The target is the cyclophilin TM1367-like domain-containing protein from unclassified Candidatus Bathyarchaeota.

Target sequence: MAEPKRIRFKFEGVGSVLVEVKEEWNPKTAKRILDSLPLTGRAMRWGDEVYFDVGLNINEENSRVDMEVGEVAFWPPGSAICLFFGRTPVSISDKPRAYSPVNPFGVVVEGLETLKKVRGGETVTVEKA

Starting minibinder sequence: SELEPAVEFFEEQIEEIKNSDLSEKEKKRQVKLAKLRMKYFIKFYFKQKRLAKETGGKFVKGQ

Every structure and binding outcome described here is computed, and none has been measured.

Trial 1 gives the binder glutamate in place of Arg29 and valine in place of Leu33, both in helix 2. The pair is predicted to be very harmful, leaving no reliable pose. Arg29 originally forms a salt bridge with target Asp53, and Leu33 nestles among target residues including Met44, Tyr51 and Trp75. Charge repulsion and lost packing are both plausible causes.

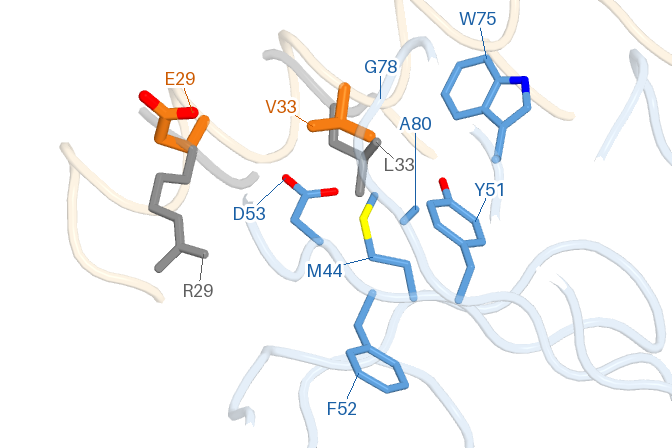
Glutamate in place of Arg29 and valine in place of Leu33, with old side chains gray, new ones orange, and target residues, including Tyr51, Asp53 and Trp75, blue. Here and below, any dashes link polar atoms that lie close in one sampled model; the discussion ignores those that don't recur across predictions.

Trial 2 puts leucine in place of Phe44 in helix 2 and tryptophan in place of Gly62 in the C-terminal loop. This variant greatly underperforms the start in silico and cannot be placed with confidence. Phe44 lies against target Val90, Arg97 and Tyr99 beforehand, whereas Gly62 has no consistent partner.

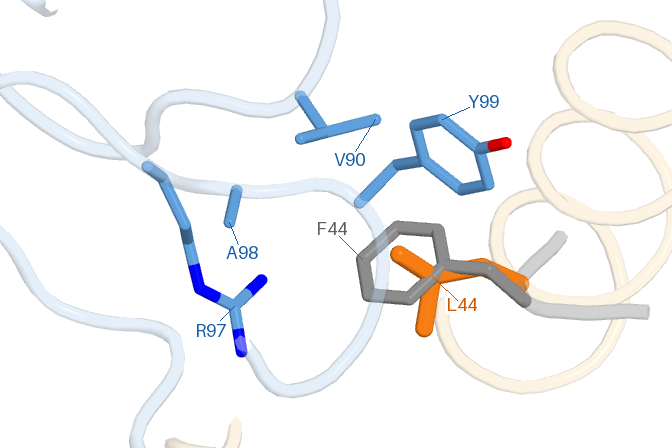
Leucine in place of Phe44, near target Val90, Arg97 and Tyr99.

Trial 3 tests leucine in place of Phe44 alone. It too is predicted to bind far more weakly, with no dependable pose. The edit is therefore damaging without Trp62, perhaps because leucine lacks the broad face that the ring offers target Val90 and Tyr99.

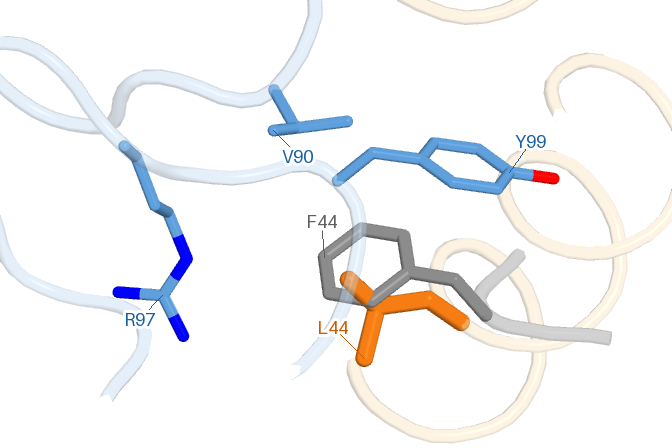
Leucine in place of Phe44, with target Val90, Arg97 and Tyr99.

In trial 4, methionine in place of Phe44 is predicted to be harmful, though less so than leucine. Met44 touches target Ser100 instead of the ring's former partners, and binder Phe9 loses target Trp46. A flexible chain seems only a partial substitute for the ring.

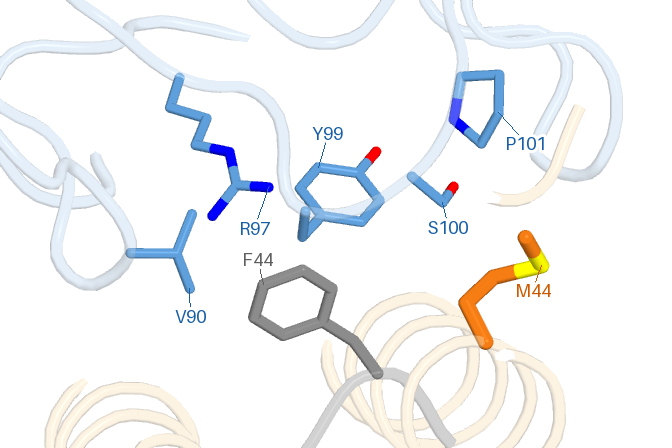
Methionine in place of Phe44, near target Val90, Tyr99 and Ser100.

Trial 5 puts phenylalanine in place of Glu2 in helix 1 and tyrosine in place of Lys61 in the C-terminal loop. It outperforms the start in silico and becomes the best design so far. Position 2 has no persistent contact before or after, while position 61 moves from target Ile92 to Val90. An aromatic ring may suit this nonpolar target loop better than lysine, but neither edit can be credited separately.

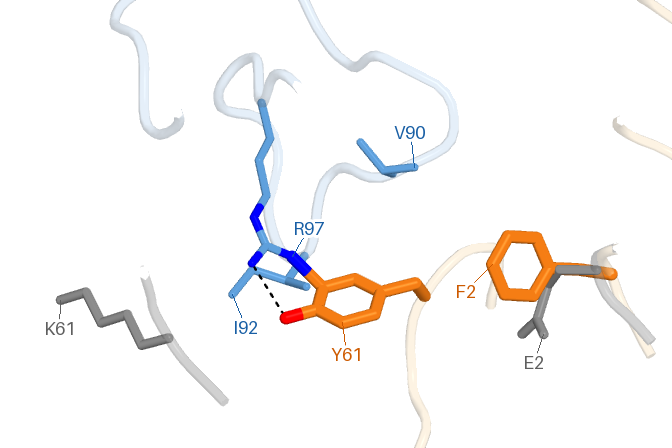
Phenylalanine in place of Glu2 and tyrosine in place of Lys61, with target Val90, Ile92 and Arg97, and the old binder overlaid on the new pose.

Trial 6, with tyrosine in place of Phe41 in helix 2, is predicted to bind more weakly than the best design so far. Either ring contacts target Trp46, Val90 and Tyr99, so the contacts do not explain the loss. The added hydroxyl may be costly to bury there.

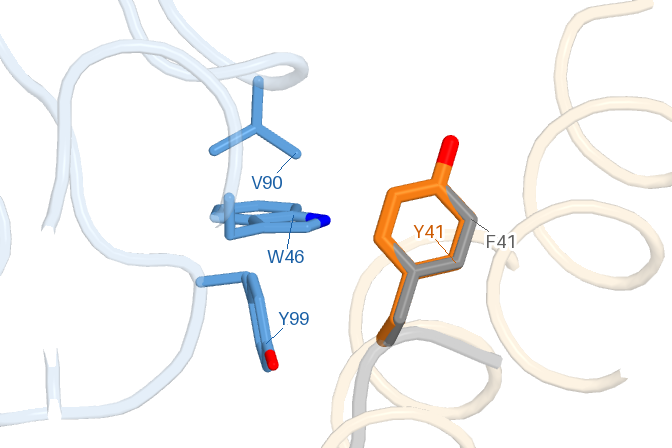
Tyrosine in place of Phe41, among target Trp46, Val90 and Tyr99.

Trial 7 combines methionine in place of Leu22, in the loop between the helices, with leucine in place of Glu26 in helix 2. Together they are predicted to be helpful, and both are carried forward. Each position touches target Arg42 before and after. Binder Gln30 trades packing against Arg42 for a hydrogen bond to its backbone, while binder Gln13 loses its hydrogen bond to target Tyr51. A better fit around Arg42 may account for the gain.

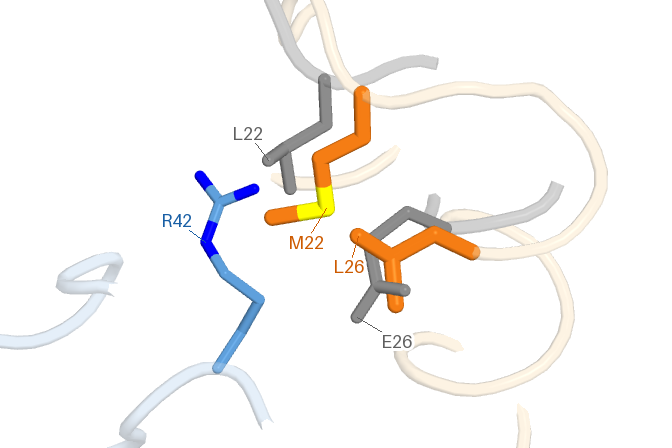
Methionine in place of Leu22 and leucine in place of Glu26, beside target Arg42.

Trial 8 introduces serine in place of Phe2 and isoleucine in place of Phe44. The result underperforms severely in silico, and its pose is uncertain. In the best design so far, Phe2 now rests on target Pro89 and Val90, and Phe44 on Val90 and Tyr99. Earlier trials cast suspicion on position 44, although Ser2 may contribute.

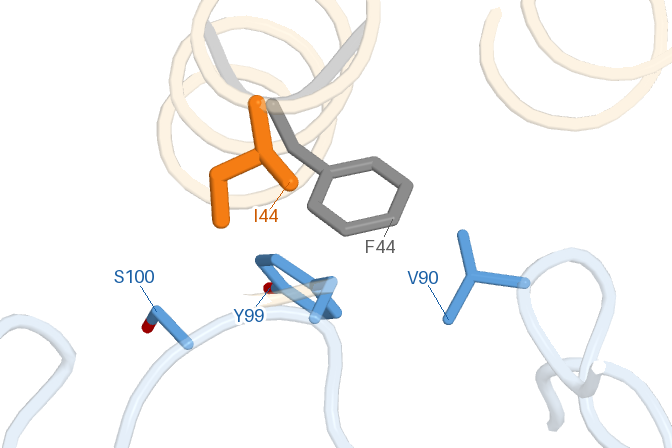
Isoleucine in place of Phe44, near target Val90, Tyr99 and Ser100.

Trial 9 alters helix 1, with tryptophan in place of Phe9 and leucine in place of Phe10. Binding is predicted to be much weaker. Both phenylalanines contact target Trp46; Leu10 still does, but Trp9 shifts to target Gly47 and Pro89. The larger ring may not fit beside Trp46, though its effect is not isolated.

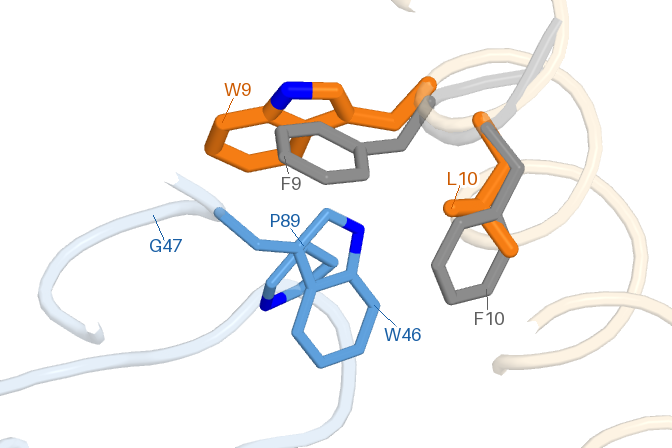
Tryptophan in place of Phe9 and leucine in place of Phe10, near target Trp46, Gly47 and Pro89, with the old binder overlaid on the new pose.

In trial 10, glutamine in place of Leu26 and phenylalanine in place of Leu36, both in helix 2, are predicted to be very harmful. Gln26 stays on target Arg42, but binder Met22 and Gln30 lose their contacts with it. Phe36 keeps leucine's contact with target Trp75 and also reaches Pro77 and Gly78. The added contacts could reflect crowding, or the loss could arise around Arg42.

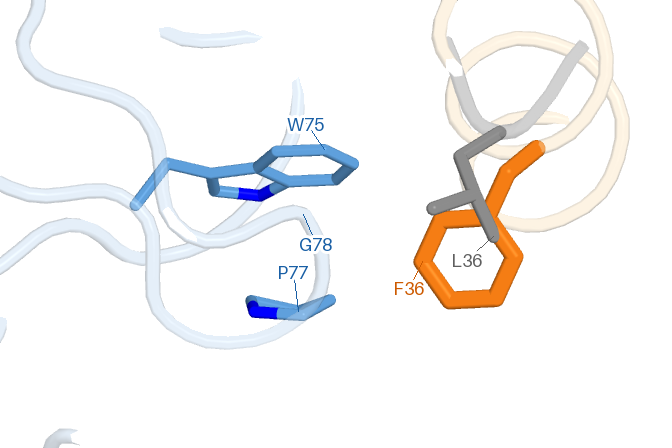
Phenylalanine in place of Leu36, against target Trp75, Pro77 and Gly78.

Trial 11 puts isoleucine in place of Phe2 and tyrosine in place of Leu33. It is predicted to bind far more weakly and yields no convincing complex. Leu33 is closely surrounded by target residues including Met44, Tyr51 and Trp75, so tyrosine may be too large. Removing the Phe2 ring from target Pro89 and Val90 could also matter.

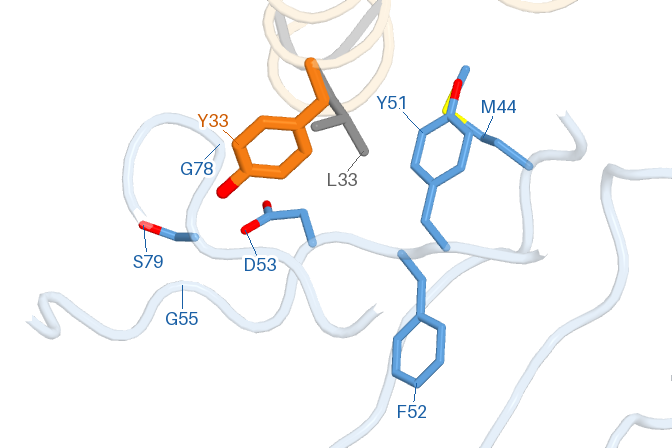
Tyrosine in place of Leu33, overlaid on the earlier pose near target Met44, Tyr51, Asp53 and Gly78.

Trial 12, with histidine in place of Phe44, underperforms by a wide margin in silico and has no reliable pose. Aromatic character alone appears insufficient beside target Val90 and Tyr99, since histidine is aromatic but smaller and more polar.

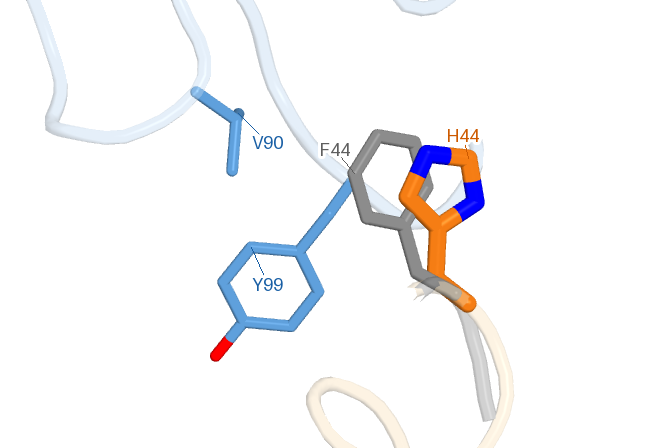
Histidine in place of Phe44, overlaid on the earlier pose near target Val90 and Tyr99.

Trial 13 pairs tryptophan in place of Phe9 with histidine in place of Arg29. The combination is predicted to be harmful. Trp9 retains target Trp46 and adds Pro89, while His29 hydrogen-bonds to target Asp53 where arginine made a salt bridge. Binder Gln13 and Gln30 also lose hydrogen bonds to the target backbone. Either added bulk or lost charge could be responsible.

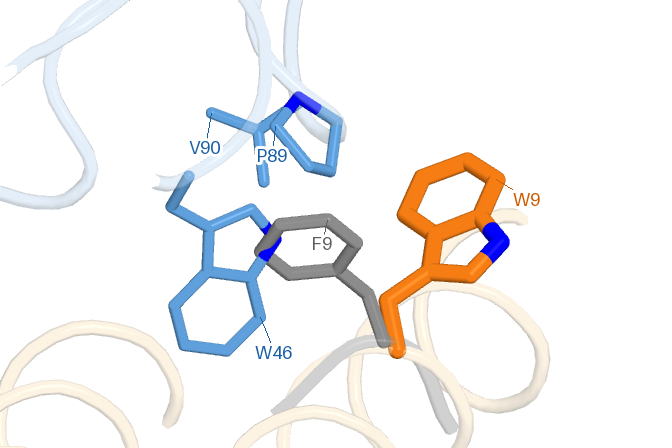
Tryptophan in place of Phe9, near target Trp46, Pro89 and Val90, with the old binder overlaid on the new pose.

In trial 14, threonine in place of Ile17 in helix 1 is predicted to be harmless, but brings no clear gain and is not kept. Both side chains only graze target Met44, which suggests a peripheral position. Binder Gln13 regains its hydrogen bond to target Tyr51 without evident benefit.

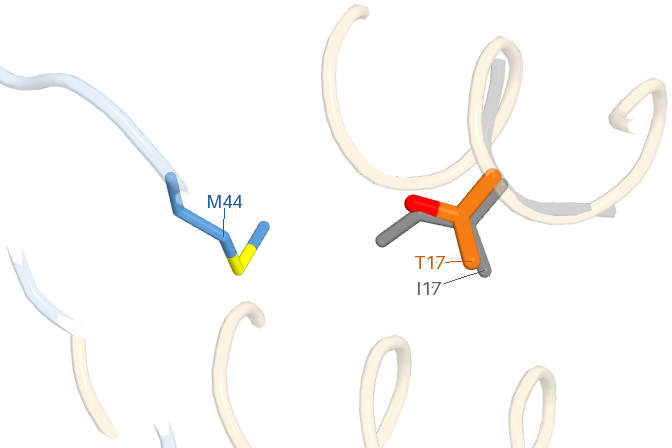
Threonine in place of Ile17, near target Met44.

Trial 15 puts alanine in place of Phe9. This variant is predicted to bind much more tightly, and the edit is kept. Ala9 still touches target Trp46, adds a backbone hydrogen bond to it and reaches target Pro89. Binder Phe2, Phe10 and Gln13 gain contacts with target Ile92, Tyr99 and Trp46, respectively, although others disappear, including the backbone hydrogen bond between binder Arg37 and target Tyr99. The small side chain probably lets helix 1 settle closer.

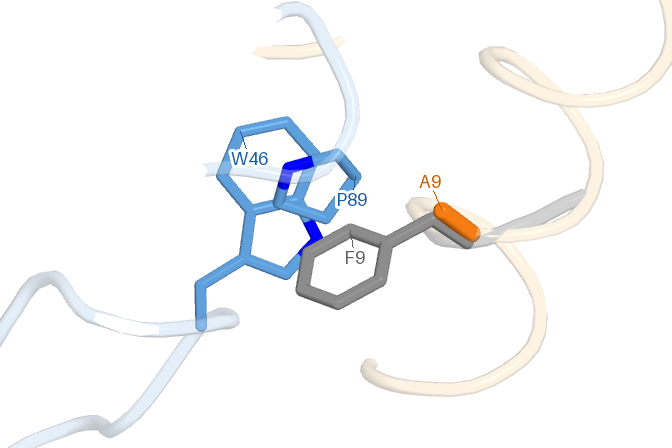
Alanine in place of Phe9, beside target Trp46 and Pro89, with the old binder overlaid on the new pose.

Trial 16 introduces aspartate in place of Ala9 and, in helix 2, lysine in place of Arg37. It greatly underperforms the best design so far in silico. Asp9 touches target Trp46 but lacks the backbone hydrogen bond. Lys37 preserves the salt bridge to target Glu49 but loses arginine's hydrogen bonds to target Tyr51 and Tyr99. Either a poorly accommodated carboxylate or the missing guanidinium group could explain the decline.

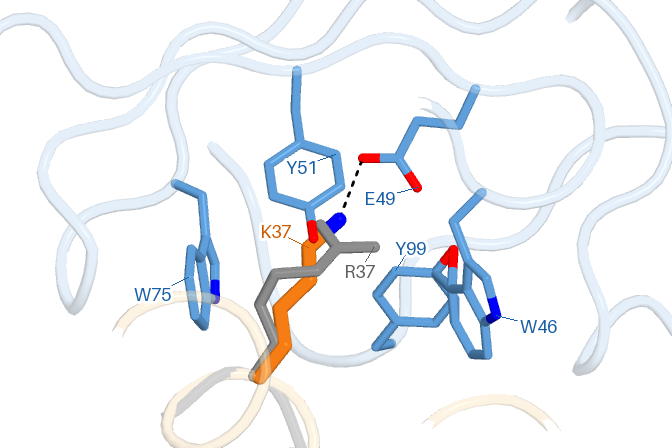
Lysine in place of Arg37, among target Glu49, Tyr51, Trp75 and Tyr99.

The best design overall comes from trial 15 and far outperforms the start in silico, with a confidently predicted interface. It differs from the start in carrying Phe2, Ala9, Met22, Leu26 and Tyr61.

Final sequence: SFLEPAVEAFEEQIEEIKNSDMSEKLKKRQVKLAKLRMKYFIKFYFKQKRLAKETGGKFVYGQ

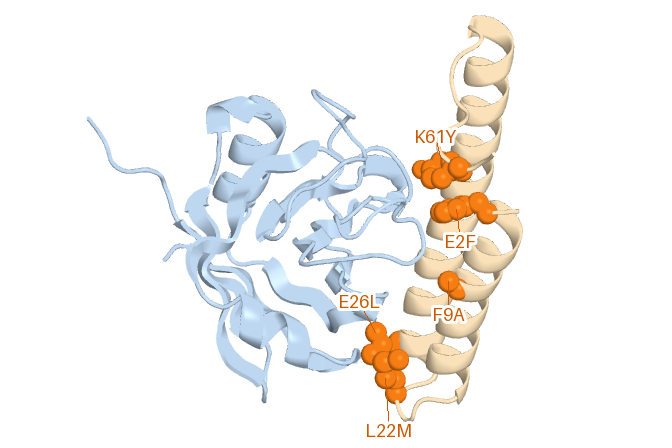
The final complex, with the target pale blue, the binder pale orange and side chains that differ from the start as orange spheres.

The predictions favor a binder whose helix 2 carries most of the interface. Single edits support phenylalanine at position 41, against target Val90 and Tyr99, and at position 44, although that ring's modelled partners shift to target Val65 and Pro101 in the final design. Paired edits suggest, less firmly, keeping leucines at 33 and 36 beside target Trp75, and arginines at 29 and 37 opposite target Asp53 and Glu49. On helix 1, the clearest preference is for a small alanine at position 9, against target Trp46. At the edges, Phe2 with Tyr61 is favored near target Val90 and Ile92, and Met22 with Leu26 toward target Arg42, each only as a pair. The predictions argue against aliphatic residues or histidine at binder position 44 and tyrosine at 41. More tentatively, they disfavor tryptophan or aspartate at 9, aromatic rings at 33 or 36, and replacing either arginine.